# Varying an antibody against a bacterial 2-oxoacid:acceptor oxidoreductase

Our target came from a bacterial 2-oxoacid:acceptor oxidoreductase: MEKKKKAIEVEINKEFCKGCSFCVDSCPKECLIMGEEINSVGYNFPVFINQEDCTGCGACSFLCPDIAIEVYQVV

We began with this antibody Fv, its heavy chain (HC) and light chain (LC) each numbered sequentially: VH: QVQLVQSGAEVKKPGASVKVSCKASGYNIKDYSINWMRQAPGQGLEWMGWILEVERSSKYADKFQGRVTFTLDTSISTAYMELSRLRSDDTAVYYCARLGHSRSDRNYWGQGTLVTVSS VL: DVVMTQSPLSLPVTLGQPASISCRSSQSLVNDNGINLLHWYLQKPGQSPQLLIYKVSNRASGVPDRFSGSGSGTDFTLKISRVEAEDVGVYYCMQDFNATRTFGQGTKLEIK

Every structure and binding effect here was predicted by computer, not measured.

## LC R101Y

The first change put tyrosine in place of an arginine in CDR-L3. The starting design, our baseline, could not be placed reliably on the target, so the arginine's partners were unknown.

It was LC R101Y under evaluation, and the result was a looser predicted binder. Its placement was uncertain too, leaving no contacts to explain the loss. The arginine stayed.

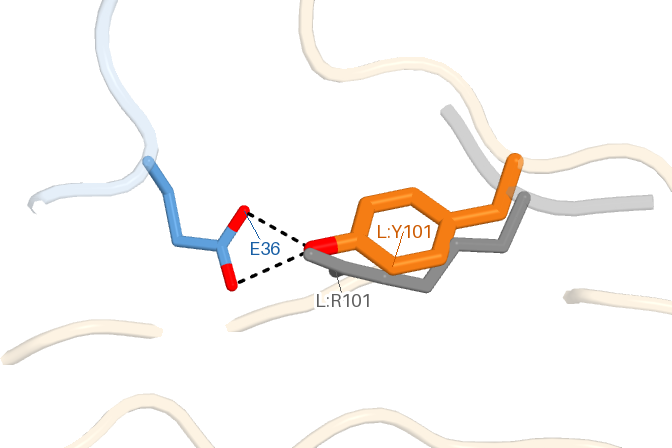
LC R101Y beside target E36, with the old side chain gray, the new one orange and the target blue. Only one of the repeated predictions is pictured each time, with dashes for its possible hydrogen bonds; the discussion ignores those that don't recur across predictions.

## HC S104Y

Next, a CDR-H3 serine, its contacts equally unknown, became tyrosine.

Predicted affinity fell in the same class as before. The tyrosine lay against target D25, C27, P28 and E30, but those contacts brought no clear advantage, and the baseline stood.

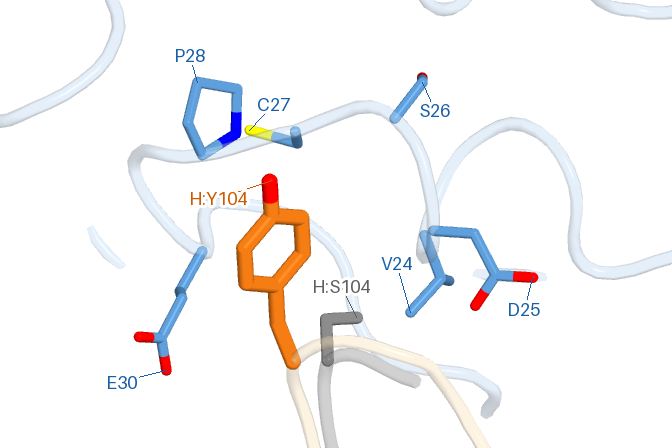
HC S104Y with target V24 through P28, and E30.

## LC D32G

In CDR-L1, glycine replaced an aspartate whose partners were also unresolved.

The computed verdict was an improved binder, and this became the baseline. The glycine's backbone hydrogen-bonded to the backbone of target K18. Glycine can adopt conformations that other residues find costly, which may have let the loop settle there.

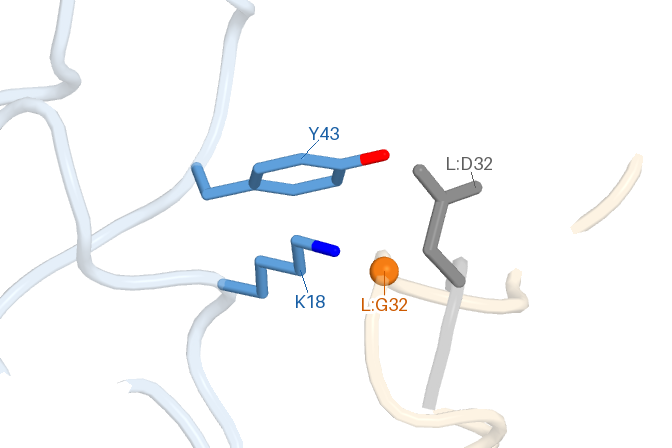
LC D32G with target K18 and Y43.

## LC G32K

That same glycine, with its backbone bond to target K18, then became lysine.

When this change was applied, predicted binding went down, so the glycine remained. The antibody shifted: the lysine met target V41, G42 and Y43 and bonded to the V41 backbone, while LC N33 bonded to the target's K18 backbone. Meanwhile, HC L52 left target I33 and G35, and HC S102 lost its hydrogen bond to target D25. Accommodating the lysine apparently cost contacts elsewhere.

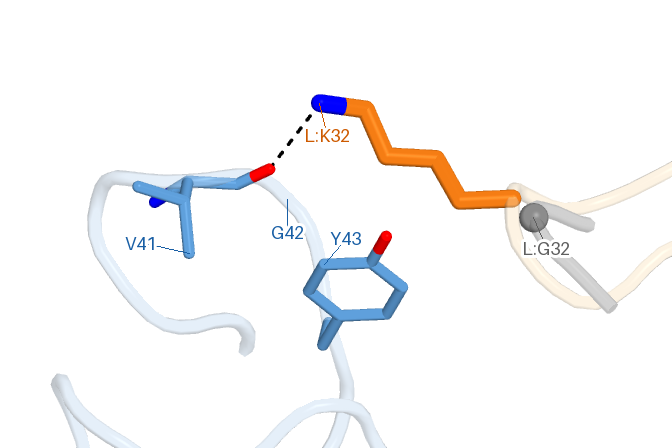
LC G32K with target V41, G42 and Y43, the old binder laid onto the new pose.

## LC A99N

In CDR-L3, an alanine that only grazed target E36, I38 and N44 became asparagine.

Grafting this onto the baseline improved its modelled grip, and the change was kept. The asparagine rested against target I38 and hydrogen-bonded to the backbone of target E36. A longer, polar side chain probably reached what a methyl group could not.

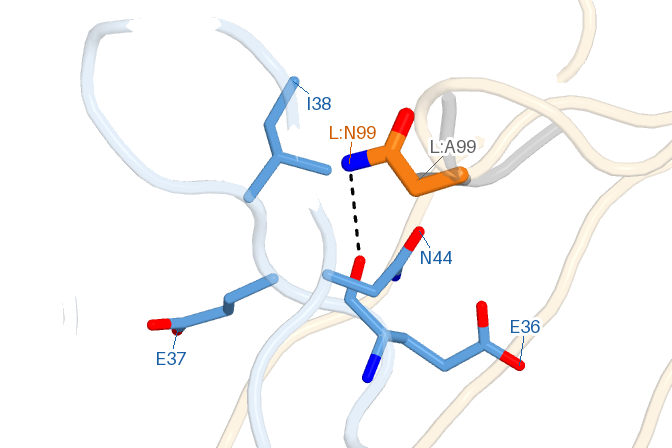
LC A99N with target E36, E37, I38 and N44.

## HC E55D

Here a CDR-H2 glutamate was shortened to aspartate. It had touched target G35, E37 and V47 and hydrogen-bonded to the target backbone at E36 and E37, despite the like charge of E37 nearby.

With aspartate in place, the antibody was expected to bind far worse, and the baseline stood. The variant had no dependable placement. Since the charge was preserved, the likely problem was reach: one methylene fewer may have broken those bonds.

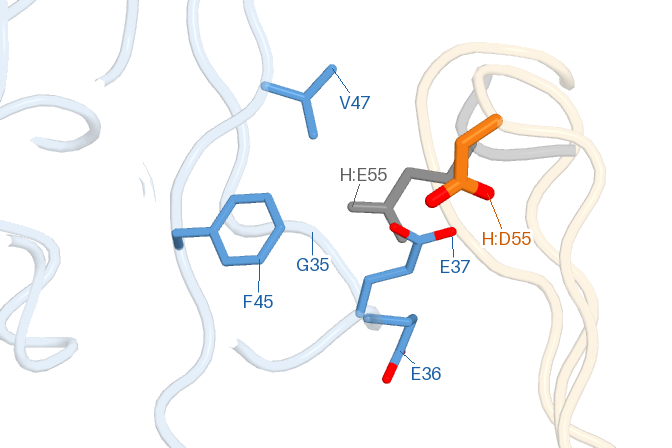
HC E55D laid onto the earlier design's pose, with target G35, E36, E37, F45 and V47.

## HC H101R

Back in CDR-H3, arginine replaced a histidine that had no lasting contact with the target.

Evaluating this change gave a tighter predicted binder and a new baseline. The arginine formed a salt bridge with target E36, lay against target M34 and N44, and hydrogen-bonded to the latter. HC S102 gained contact with target V24, and the LC N98 backbone bonded to target N44. HC S102 and S104 lost their hydrogen bonds to target D25, but bringing a positive charge to the glutamate seemingly outweighed that.

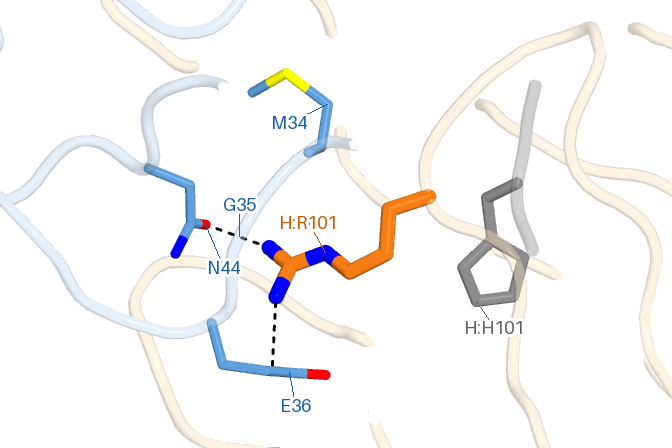
HC H101R with target M34, G35, E36 and N44.

## HC S33K and LC N98M

This variant brought in lysine and methionine together. HC S33 had touched and hydrogen-bonded to target E36; LC N98 had leaned on target I38 and bonded through its backbone to target N44.

Predicted affinity was severely compromised, and neither change was kept. No reliable arrangement emerged. Lysine might seem a natural partner for glutamate, yet it may have been too long for the serine's space. The methionine could also have been responsible.

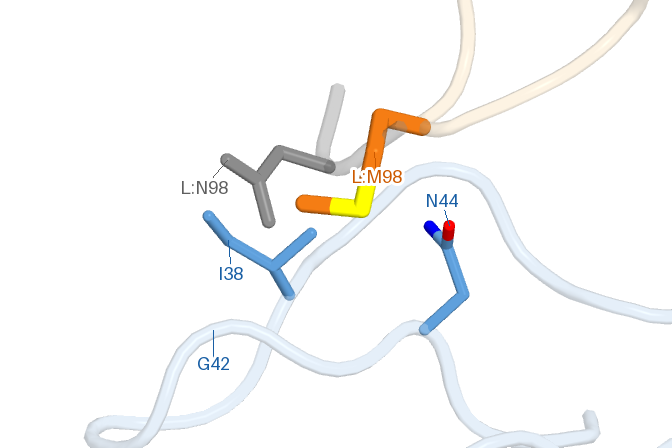
LC N98M with target I38, G42 and N44.

## HC S102G and LC N98G

Both positions now became glycine. HC S102 had rested on target V24, and LC N98 still had its contacts with target I38 and N44.

For this pair, the predicted verdict was an improved binder, and both entered the baseline. HC G102 merely brushed target V24 and D25, LC G98 kept the backbone bond to target N44, and LC F97 now met target Y43. Trimming side chains may have let the loops seat better, though neither change could be credited alone.

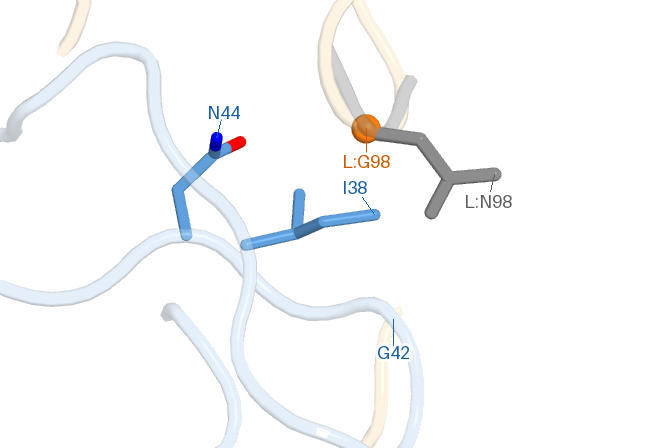
LC N98G with target I38, G42 and N44.

## HC W50N and LC N33Q

Next, HC W50, which lay against target E36, became asparagine, and LC N33 became glutamine. LC N33 had touched target K18 and C20 and hydrogen-bonded to target D66 and the target backbone at G19 and C20.

When both were applied, computed binding stayed about flat, and the baseline held. HC N50 touched and hydrogen-bonded to target E36. LC Q33 met target K18, C20 and P65, kept the D66 bond, and bonded backbone to backbone with K18. However, the G19 and C20 bonds disappeared, and LC I35 left target C20. Gains and losses perhaps cancelled.

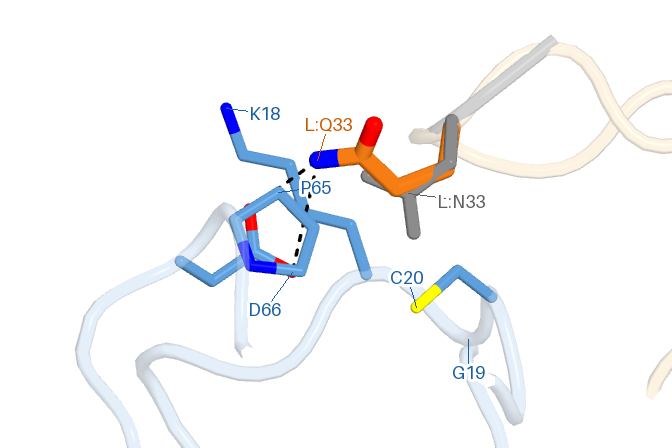
LC N33Q with target K18, G19, C20, P65 and D66.

## HC E55Y and LC F97D

Tyrosine replaced HC E55, which held the target backbone at E36 and E37, while aspartate replaced LC F97, which sat against target Y43.

Grafting these onto the baseline greatly loosened its predicted grip, and both were dropped. The complex could no longer be modelled with confidence. Losing the glutamate's bonds, or trading an aromatic contact for a charge, could each have contributed.

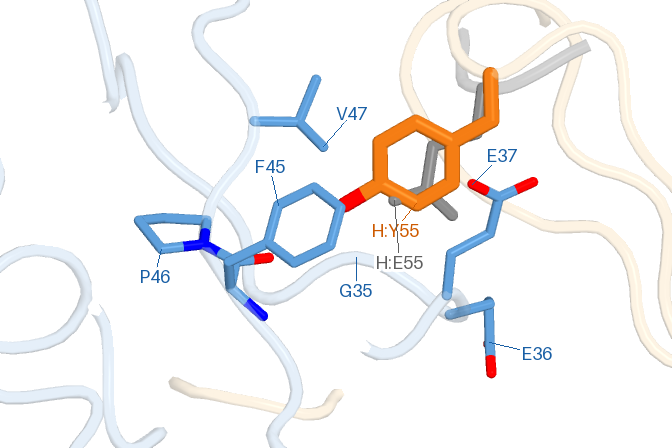
HC E55Y with target G35 through E37 and F45 through V47.

## LC V56A

In CDR-L2, a valine with no persistent target contact shrank to alanine.

With alanine in place, the antibody was expected to bind about the same, and the valine stayed. The alanine also lacked a steady partner. HC R101 lost its hydrogen bond to target N44, apparently at little cost.

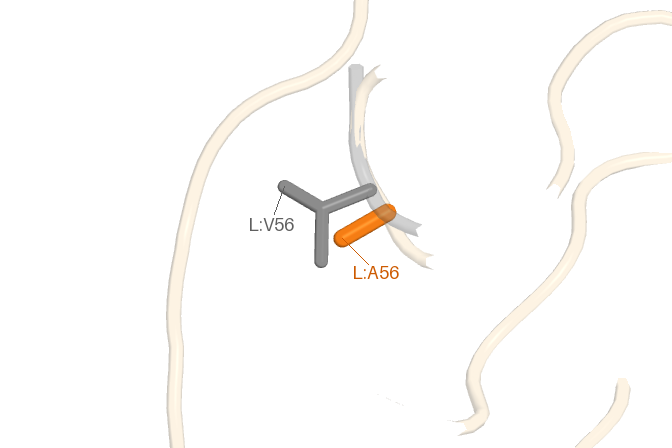
LC V56A, with no target residue close enough to draw.

## LC G98N and LC N99G

These neighbours swapped identities. LC G98 had bonded through its backbone to target N44, and LC N99 by now only rested on target I38.

It was the swap being evaluated, and it gave about as tight a predicted binder as the baseline, which stood. LC N98 just skimmed target I38 and G42, and LC G99 skimmed target E36, I38 and N44. LC F97 left target Y43, but HC R103 gained a hydrogen bond to the target's P28 backbone, possibly compensating.

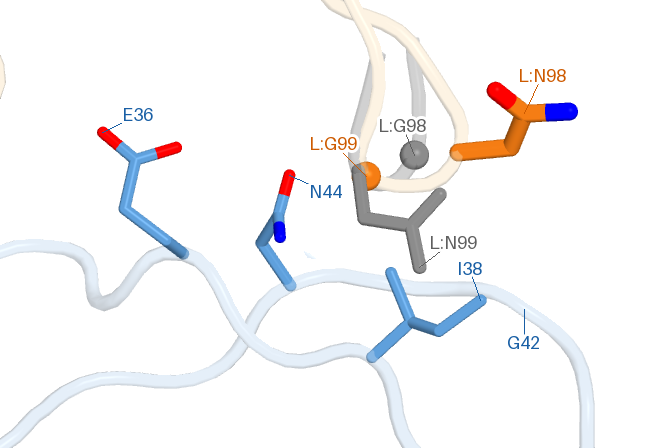
LC G98N and LC N99G with target E36, I38, G42 and N44.

## LC G32S

Serine then replaced the CDR-L1 glycine that paired backbones with target K18.

Once this was applied, modelled binding went down, and the glycine was retained. The serine touched target K18 and Y43 and bonded to the K18 backbone. But LC N31 lost target Y43, and LC N33 lost target K18 and its bond to target G19. Even a small side chain seemed to unsettle this loop.

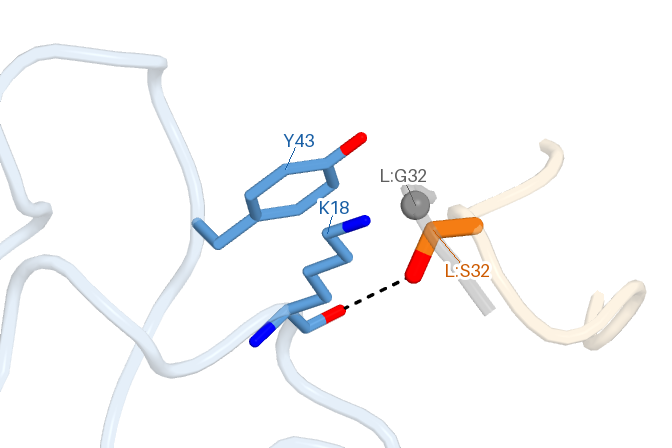
LC G32S with target K18 and Y43.

## HC G102L and LC G98L

Leucines replaced HC G102, which lightly touched target V24 and D25, and LC G98, whose backbone bonded to target N44.

The computed verdict was a badly impaired binder, and neither was kept. HC L102 met target V24 and M34, while LC L98 met target G42 and preserved the N44 bond. HC E55 no longer sat near the charge of target E37, but HC R103 stopped resting on target D25, and LC N33 lost its bond to target D66. Bulk at either position may have pushed neighbouring contacts apart.

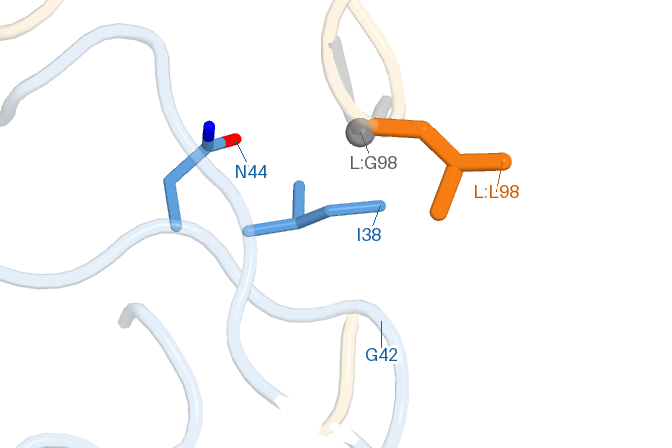
LC G98L with target I38, G42 and N44.

## LC D32G, LC A99N, HC H101R, HC S102G and LC N98G together

The best design carried these changes, had a confidently modelled interface, and was predicted to bind far better than the start: VH: QVQLVQSGAEVKKPGASVKVSCKASGYNIKDYSINWMRQAPGQGLEWMGWILEVERSSKYADKFQGRVTFTLDTSISTAYMELSRLRSDDTAVYYCARLGRGRSDRNYWGQGTLVTVSS VL: DVVMTQSPLSLPVTLGQPASISCRSSQSLVNGNGINLLHWYLQKPGQSPQLLIYKVSNRASGVPDRFSGSGSGTDFTLKISRVEAEDVGVYYCMQDFGNTRTFGQGTKLEIK

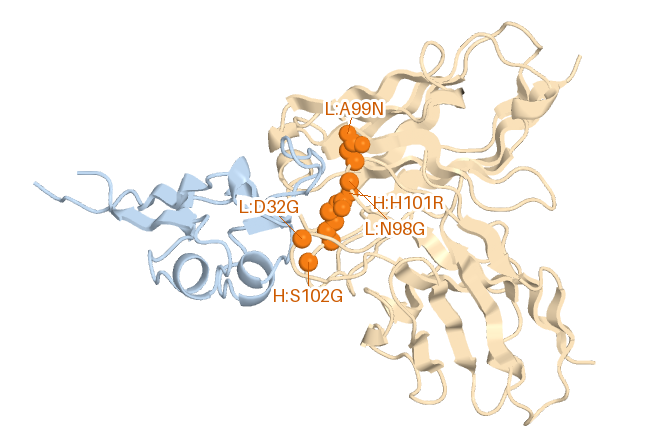
The whole final complex, with the target pale blue, the binder pale orange and side chains differing from the start as orange spheres.

So what did this target want? The predictions favored surrounding target E36, with salt bridges from HC R101 and LC R101 and a hydrogen bond from the small HC S33. They favored glutamate at HC 55, long enough to reach the target backbone, and asparagine over alanine at LC 99, beside target I38.

Along target K18 to C20, they favored glycine at LC 32, flanked by hydrogen-bonding amides. Nonpolar contacts completed the interface, including HC L52 on target I33 and LC F97 on target Y43.

They argued against aspartate, lysine or serine at LC 32, shortening HC E55, and giving up either arginine at 101. Less certainly, because those changes came in pairs, they favored small residues over bulky ones at HC 102 and LC 98, where extra contacts accompanied weaker predicted binding.